# Varying a minibinder against the putative regulatory protein RHOM_07340

The target was the bacterial putative regulatory protein RHOM_07340.

Target sequence, possibly a single domain: MAGLINIGFGNMVNTDKIISIISSDSAPAKRLIQRGKETETLIDATQGRRTKSVIFTENNKIILSALQPETLAGRFNGNTAEDYDDAKE

Starting minibinder sequence: QFPASQFGSAEEFLQYQLKRMEDLLAELKKSGDPFKRSVESLYNQLKDMDSAEDALTIAQSEFRYLRSEGLTDELFLELADEVDAYMQ

A model of the two together, with the target as the first chain:
């Protein structure tokens, strides 16, 4: 079941649209951020705090979050893993 | 009572909050509470941040989120109320 997860400061993202969550410290994340700025596909959900995660979506949006990838992954996995667990039982 | 004037800086208040969060984590681990991982992940981020003011801003937002998700632990609610009061 599709759902929304909070990516910080009350901003929500549809879990069905997330392709990857990348640590901002990584080289791929820095390239995605630069591309997002250049192509105006960057959505900044950090409220000016340091970016910790770069979320890449199916519609080529690049979303910046101030929450660590582990936090976002936990929300993503909890949302989708519960669906799997419910289906098995 | 928790007045903001009790702390000389945001860093002092943050360190106080982090110490209380360690107590909360121990409590949640002991009880097997489903919010343990969420609180632990937040604690780990806050303790590693360079700016105490930014850390408290994130803490306020995340505590409000966790409260809305059903975390009703009394120590957690005290921490959330204290951060809200400090940030006013």
């Amino acid at each position: 079941m599709a759902g929304l997860i909070n990516i910080g400061f009350g901003n929500m993202v549809n879990t069905d649209k997330i392709i990857s969550i990348i640590s901002s410290d990584s080289a791929p994340a820095k390239r995605l951020i630069q591309r997002g700025k250049e192509t105006e596909t960057l959505i900044d959900a950090t409220q000016g705090r340091r970016t910790k995660s770069v979320i890449f979506t199916e519609n080529n949006k690049i979303i910046l979050s101030a929450l660590q990838p582990e936090t976002l992954a936990g929300r993503f996995n909890g949302n989708t893993a519960e669906d799997y667990d419910d289906a098995k039982e | 009572q928790f007045p903001a004037s009790q702390f000389g800086s945001a860093e002092e208040f943050l360190q106080y909050q982090l110490k209380r969060m360690e107590d909360l984590l121990a409590e949640l681990k002991k009880s097997g509470d489903p919010f343990k991982r969420s609180v632990e992940s937040l604690y780990n981020q806050l303790k590693d941040m360079d700016s105490a003011e930014d850390a408290l801003t994130i803490a306020q937002s995340e505590f409000r989120y966790l409260r809305s998700e059903g975390l009703t632990d009394e120590l957690f609610l005290e921490l959330a109320d204290e951060v809200d009061a400090y940030m006013q």

Every structure and binding outcome described here was predicted by computation rather than measured.

## The binder's second and third helices and the loop between them

The first variant carried Gln45Thr and Ser61Phe, and its predicted affinity was severely compromised relative to the starting design, which served as the template (the best design so far). In the binder's second helix, Gln45 had hydrogen-bonded to the backbone of target Ala66 and Gln68 while resting against Leu67 and Gln68. In the third helix, Ser61 had touched target Phe9 and hydrogen-bonded to its backbone.

The variant could not be placed reliably on the target. Threonine may be too short to replace glutamine, and phenylalanine adds bulk while removing a hydroxyl, so either mutation could have been responsible.

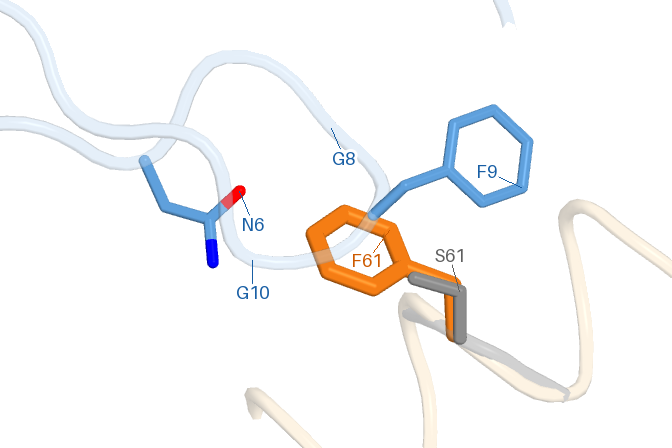
Ser61Phe overlaid on the template's pose near target Asn6, Gly8, Phe9 and Gly10, with the old side chain gray, the new one orange and target residues blue. Dashes in these pictures mark polar contacts in a single prediction; the text goes by what most predictions agree on, which may be fewer bonds.

In silico, the Tyr65Asp variant's affinity declined steeply relative to the template. Tyr65, in the binder's third helix, had lain against target Asn6 and Arg75, and with aspartate no dependable complex emerged. An acid might seem a natural partner for arginine, but the result suggested that this site needed the reach and broad surface of the ring.

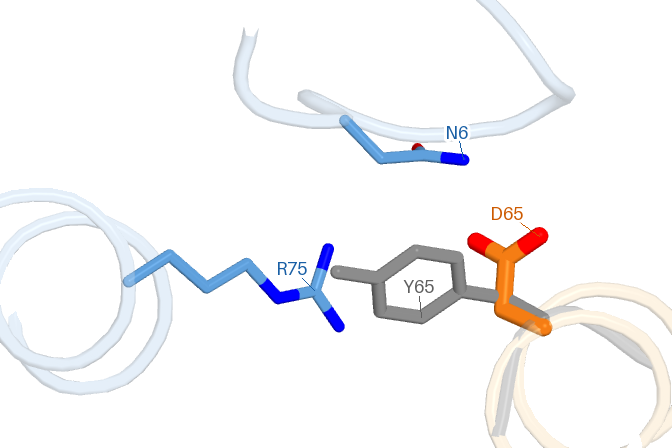
Tyr65Asp overlaid on the template's pose, with target Asn6 and Arg75.

Following Asp50Ala and Asp54Gln, the binder's predicted affinity decreased sharply from that of the template. Binder Asp50, in the loop, had formed a salt bridge with target Arg50, and Asp54, in the third helix, had paired with target Arg49. The neutral replacements left the binding mode uncertain. Losing negative charge opposite these neighboring arginines was a likely cause, although the mutations' separate effects were unknown.

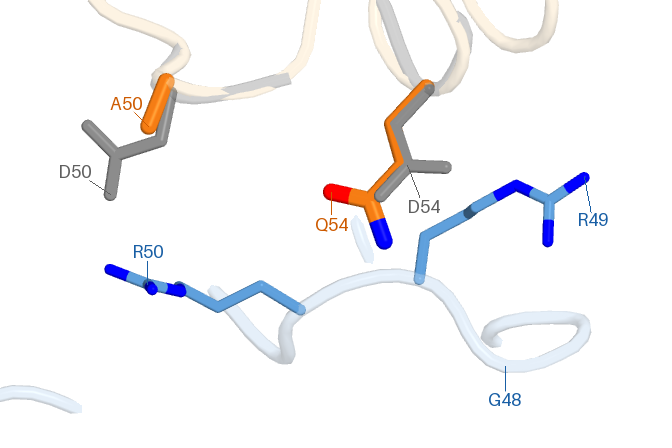
Asp50Ala and Asp54Gln overlaid on the template's pose, with target Gly48, Arg49 and Arg50.

The variant with Asp54Tyr and Ser61Val was predicted to bind far less tightly than the template, and it had no well-defined position on the target. Tyrosine lacks the charge that had paired with target Arg49, and valine lacks a hydroxyl to offer the backbone of target Phe9. Either loss could have mattered, since extra nonpolar surface does not necessarily repay a well-placed polar interaction.

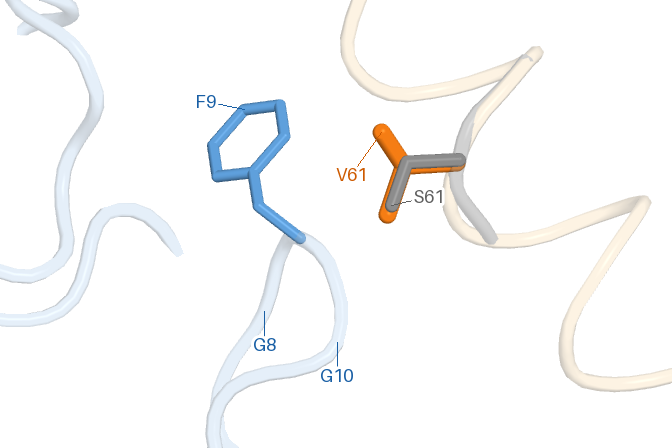
Ser61Val overlaid on the template's pose, with target Gly8, Phe9 and Gly10.

As modelled, the variant combining Asp50Tyr and Tyr65Ser was a much worse binder than the template. It gave up the acid facing target Arg50 and the ring lying against target Asn6 and Arg75, and its own contacts could not be assigned. The result fitted the earlier cost of shrinking binder Tyr65, though the loop mutation may also have contributed.

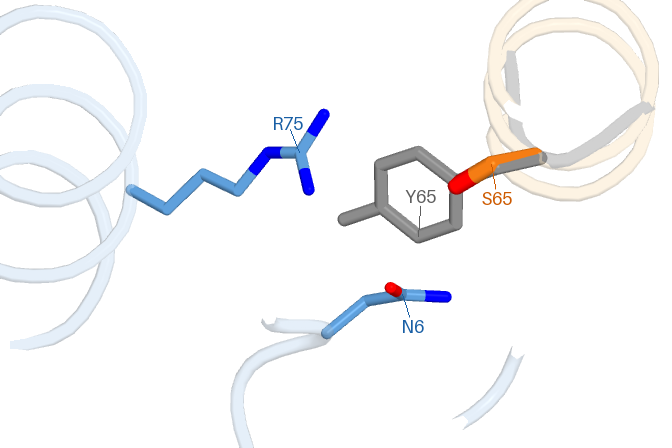
Tyr65Ser overlaid on the template's pose, with target Asn6 and Arg75.

## The third helix opposite target Arg75 and Arg49

In comparison to the template, the binder carrying Glu62Leu showed a large loss of predicted affinity. Glu62, in the third helix, had both touched target Leu67 and formed a salt bridge with target Arg75. Leucine could in principle keep the nonpolar contact, but no convincing interface formed, which pointed to the carboxylate as the important feature.

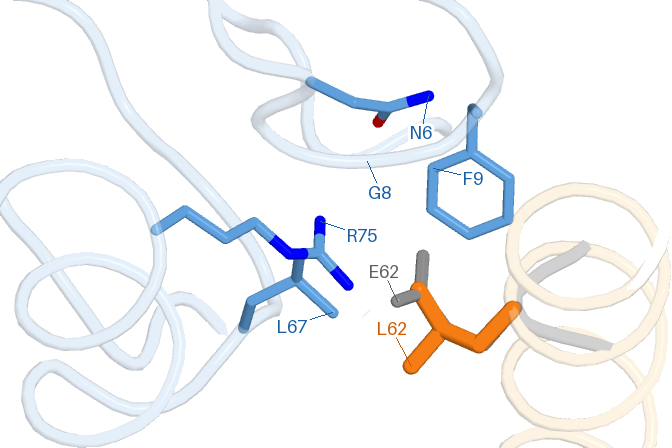
Glu62Leu overlaid on the template's pose, with target Phe9, Leu67 and Arg75.

With Asp54Arg, computed affinity was badly compromised relative to the template. The mutation reversed the charge of the binder residue paired with target Arg49, and the complex became uncertain. Repulsion from Arg49 and the adjacent target Arg50 was a plausible reason, as was the greater length of the new side chain.

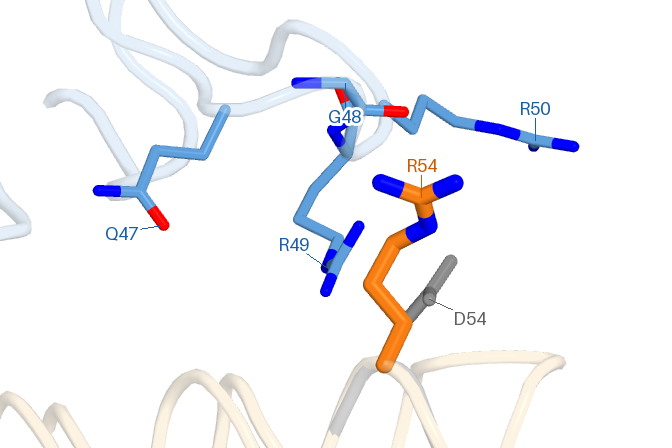
Asp54Arg overlaid on the template's pose, with target Gln47, Arg49 and Arg50.

## Around target Phe9, Lys52 and Leu67

In silico, the affinity of the variant with Met49Glu and Thr57Ala improved over the template. Met49, in the binder's loop, had made no persistent contact with the target, whereas Glu49 formed a salt bridge with target Lys52. In the third helix, Ala57 sat against target Phe9 and Arg49 as threonine had done, so those contacts did not require the larger side chain.

The new charge pair was the most visible explanation, but alanine also favors helix formation, and neither mutation was tested alone. Both were carried forward in the new template.

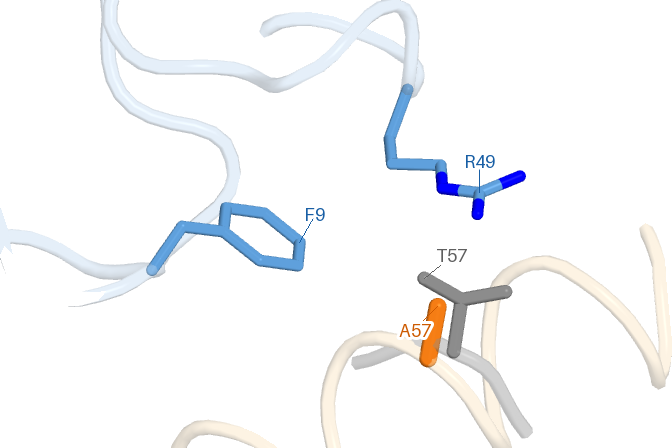
Thr57Ala, with target Phe9 and Arg49.

Following Gln45Leu, predicted affinity fell far below that of the new template. The leucine still lay against target Leu67 and Gln68 and also reached Lys52, but the hydrogen bonds to the backbone of target Ala66 and Gln68 were gone. Covering backbone polar groups without supplying a partner is generally costly, which may explain why a nonpolar residue of similar size could not stand in for the amide.

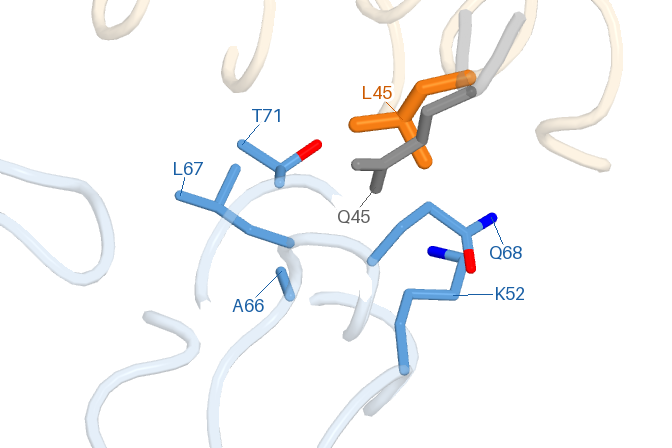
Gln45Leu, with target Lys52, Ala66, Leu67 and Gln68.

Taken alone, Glu62Met was predicted to make binding much weaker than the template's. Methionine is flexible and roughly as long as glutamate, so it might have suited target Leu67, but it cannot form a salt bridge with target Arg75. As with leucine at this position, no reliable binding mode appeared, strengthening the case for a negative charge.

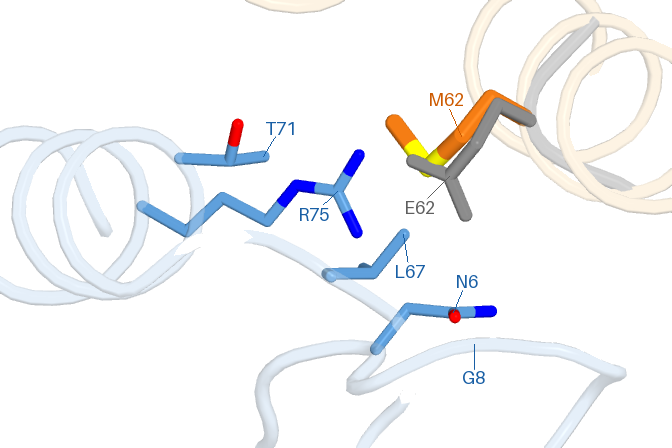
Glu62Met overlaid on the template's pose, with target Leu67, Thr71 and Arg75.

The variant with Glu49Trp and Tyr65Glu was, by prediction, a far worse binder than the template, and its placement was unresolved. Tryptophan removed the loop charge that had paired with target Lys52, while glutamate replaced the ring beside target Asn6 and Arg75. An acid at binder position 65 had already fared poorly alone, so this result could not establish how much Glu49 was worth.

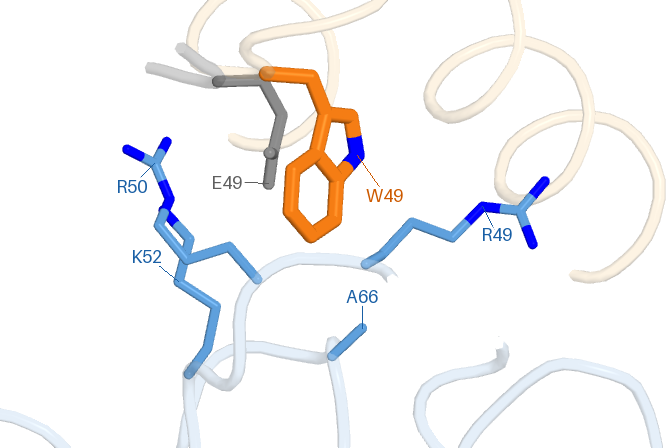
Glu49Trp, with target Arg49, Arg50, Lys52 and Ala66.

Compared with the template, the binder carrying Ile58Trp and Tyr65Asn showed a heavy loss of computed affinity. Ile58, in the third helix, had only grazed target Phe9, Ala66 and Leu67. A larger residue can sometimes close such a gap, but here no trustworthy complex resulted. Tryptophan may have been too bulky, or the loss of the binder's Tyr65 ring may have been enough by itself.

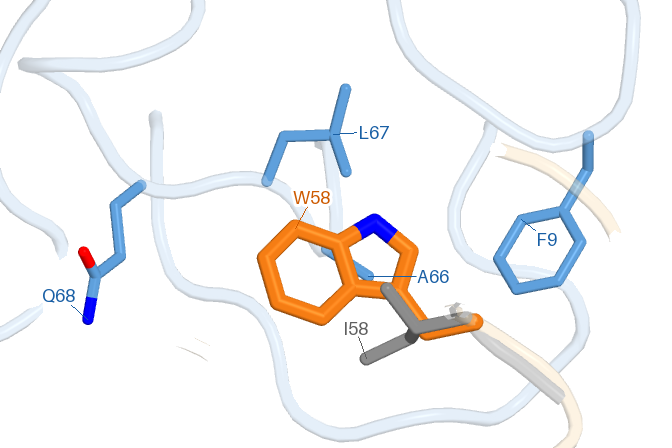
Ile58Trp overlaid on the template's pose, with target Phe9, Ala66, Leu67 and Gln68.

## The binder's scaffold and the patch at target Glu70 and Thr71

For Phe2Ser together with Leu75Asp, predicted affinity was improved over the template. Binder position 2 lay in the N-terminal loop and position 75 in the fourth helix, and neither engaged the target consistently before or after mutation. The contacts therefore did not explain the gain. Both mutations joined the template.

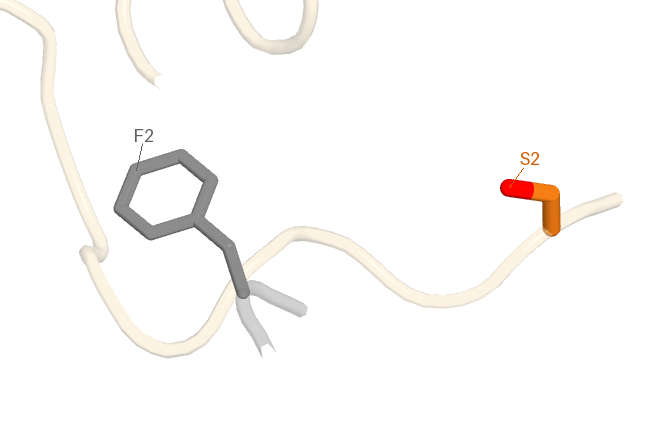
Phe2Ser, with the previous binder overlaid on the new pose and no target residue near enough to draw.

In silico, the Ser41Leu variant's affinity rose above that of this updated template. Ser41, in the binder's second helix, had hydrogen-bonded to target Thr71, whereas leucine leaned against the neighboring Glu70. Binder Gln45 also lost its contact with target Leu67 and its hydrogen bond to the backbone of target Gln68, while keeping the bond to Ala66.

Leucine may have compensated by covering the nonpolar stem of the glutamate, or by steadying the binder's helix. Ser41Leu was carried forward.

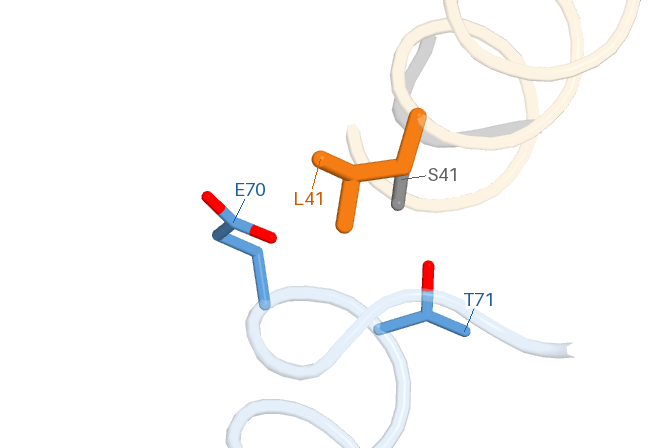
Ser41Leu, with target Glu70 and Thr71.

Following Lys19Gly, predicted affinity was maintained at about the template's level. This position lay in the binder's first helix, where neither residue had a lasting contact with the target. Glycine can loosen a helix, but no such cost was evident in the outcome. The template kept Lys19.

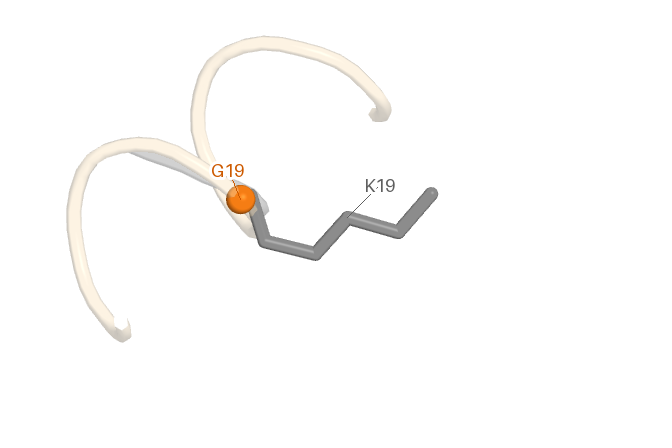
Lys19Gly, with no target residue near enough to draw.

## The helical face spanning target Arg49, Glu70 and Arg75

On its own, Asp54Trp gave a variant predicted to bind far less tightly than the template. An indole ring can stack against arginine, yet exchanging the salt bridge to target Arg49 for that possibility left no credible binding mode. Together with the arginine, glutamine and tyrosine variants, this suggested a need for a small acid at binder position 54, although charge and size were never varied separately.

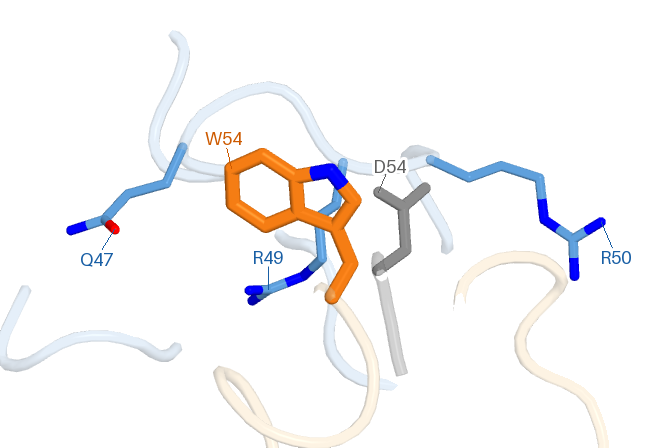
Asp54Trp, with target Gln47, Arg49 and Arg50.

As modelled, the variant with Leu41Lys and Asp54Gln was a much poorer binder than the template. Lysine might have paired with target Glu70, which leucine had touched, but the complex was too uncertain to show this. Glutamine again removed the charge facing target Arg49. That alone might have accounted for the decline, so the effect of lysine remained open.

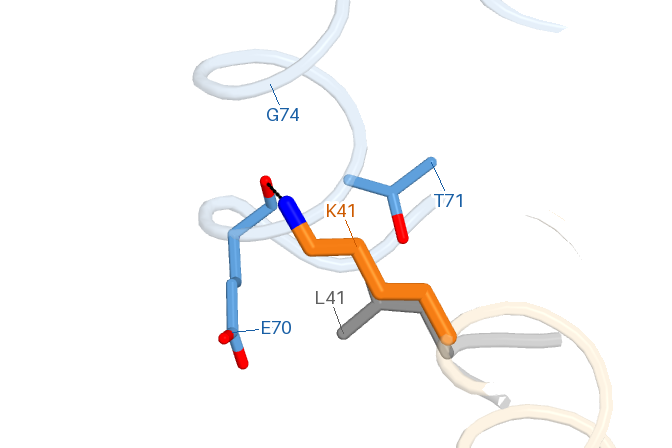
Leu41Lys, with target Glu70, Thr71 and Gly74.

Relative to the template, the binder carrying Ala57Met and Glu62Asn showed a large drop in predicted affinity and found no clear seat on the target. Binder Ala57 had rested against target Arg49, where methionine may have caused crowding. Asparagine, shorter than glutamate and uncharged, could not reproduce the salt bridge to target Arg75 and may have fallen short of Leu67. The two effects could not be separated.

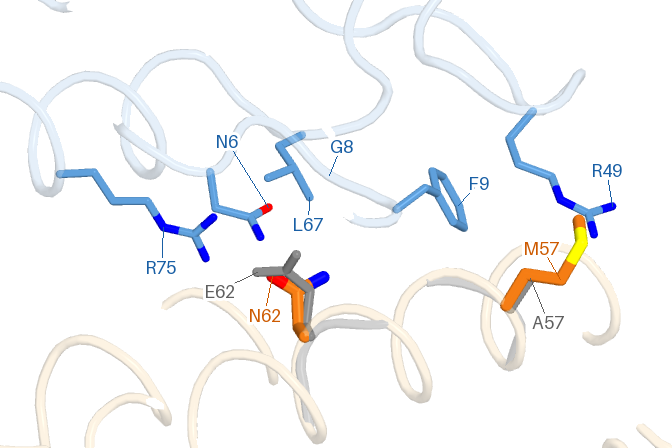
Ala57Met and Glu62Asn overlaid on the template's pose, with target Phe9, Arg49, Leu67 and Arg75.

For Glu62Tyr, computed affinity was severely compromised relative to the template. Binder Tyr65 had shown that a ring could lie against target Arg75, but tyrosine at position 62 yielded no reliable interface. The arginine apparently favored a different partner at each binder position, with an acid at 62 and a ring at 65.

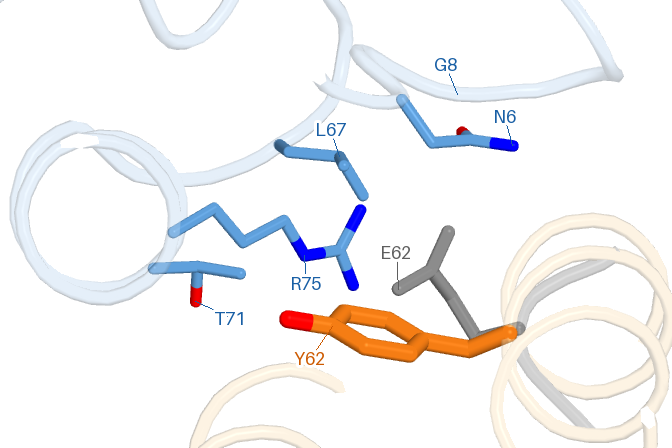
Glu62Tyr overlaid on the template's pose, with target Asn6, Leu67 and Arg75.

## The whole interface

The best design overall carried Phe2Ser, Ser41Leu, Met49Glu, Thr57Ala and Leu75Asp. It was predicted to bind far better than the starting design, and its interface was modelled with confidence.

Its sequence: QSPASQFGSAEEFLQYQLKRMEDLLAELKKSGDPFKRSVELLYNQLKDEDSAEDALAIAQSEFRYLRSEGLTDEDFLELADEVDAYMQ

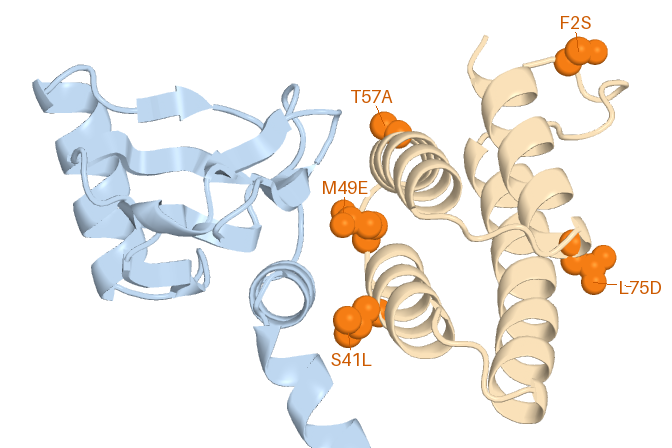
The final complex, with the target pale blue, the binder pale orange and the side chains that differ from the start shown as orange spheres.

The predictions favored a binder that met the target's basic residues with acids: binder Asp54 against target Arg49, Glu62 against Arg75, Asp50 against Arg50, and Glu49 against Lys52. The evidence was strongest for Asp54 and Glu62, where single mutations caused large predicted losses. Single mutations also supported an amide at binder position 45, to hydrogen-bond with the target backbone at Ala66, and an aromatic ring at position 65, to cover target Asn6 and Arg75.

Beside target Glu70, the predictions preferred leucine to serine at binder position 41. Small residues appeared to suit the rest of the contact face, with binder Ala57 against target Arg49 and binder Ser61 bonded to the backbone of target Phe9, although these positions were only changed alongside others.

The changes to avoid, by these predictions, were neutralizing or reversing the interface acids, making binder Gln45 nonpolar, and trading binder Tyr65 for a smaller polar residue. Every variant that added bulk at binder position 54, 57, 58 or 61 was also predicted to bind far more weakly.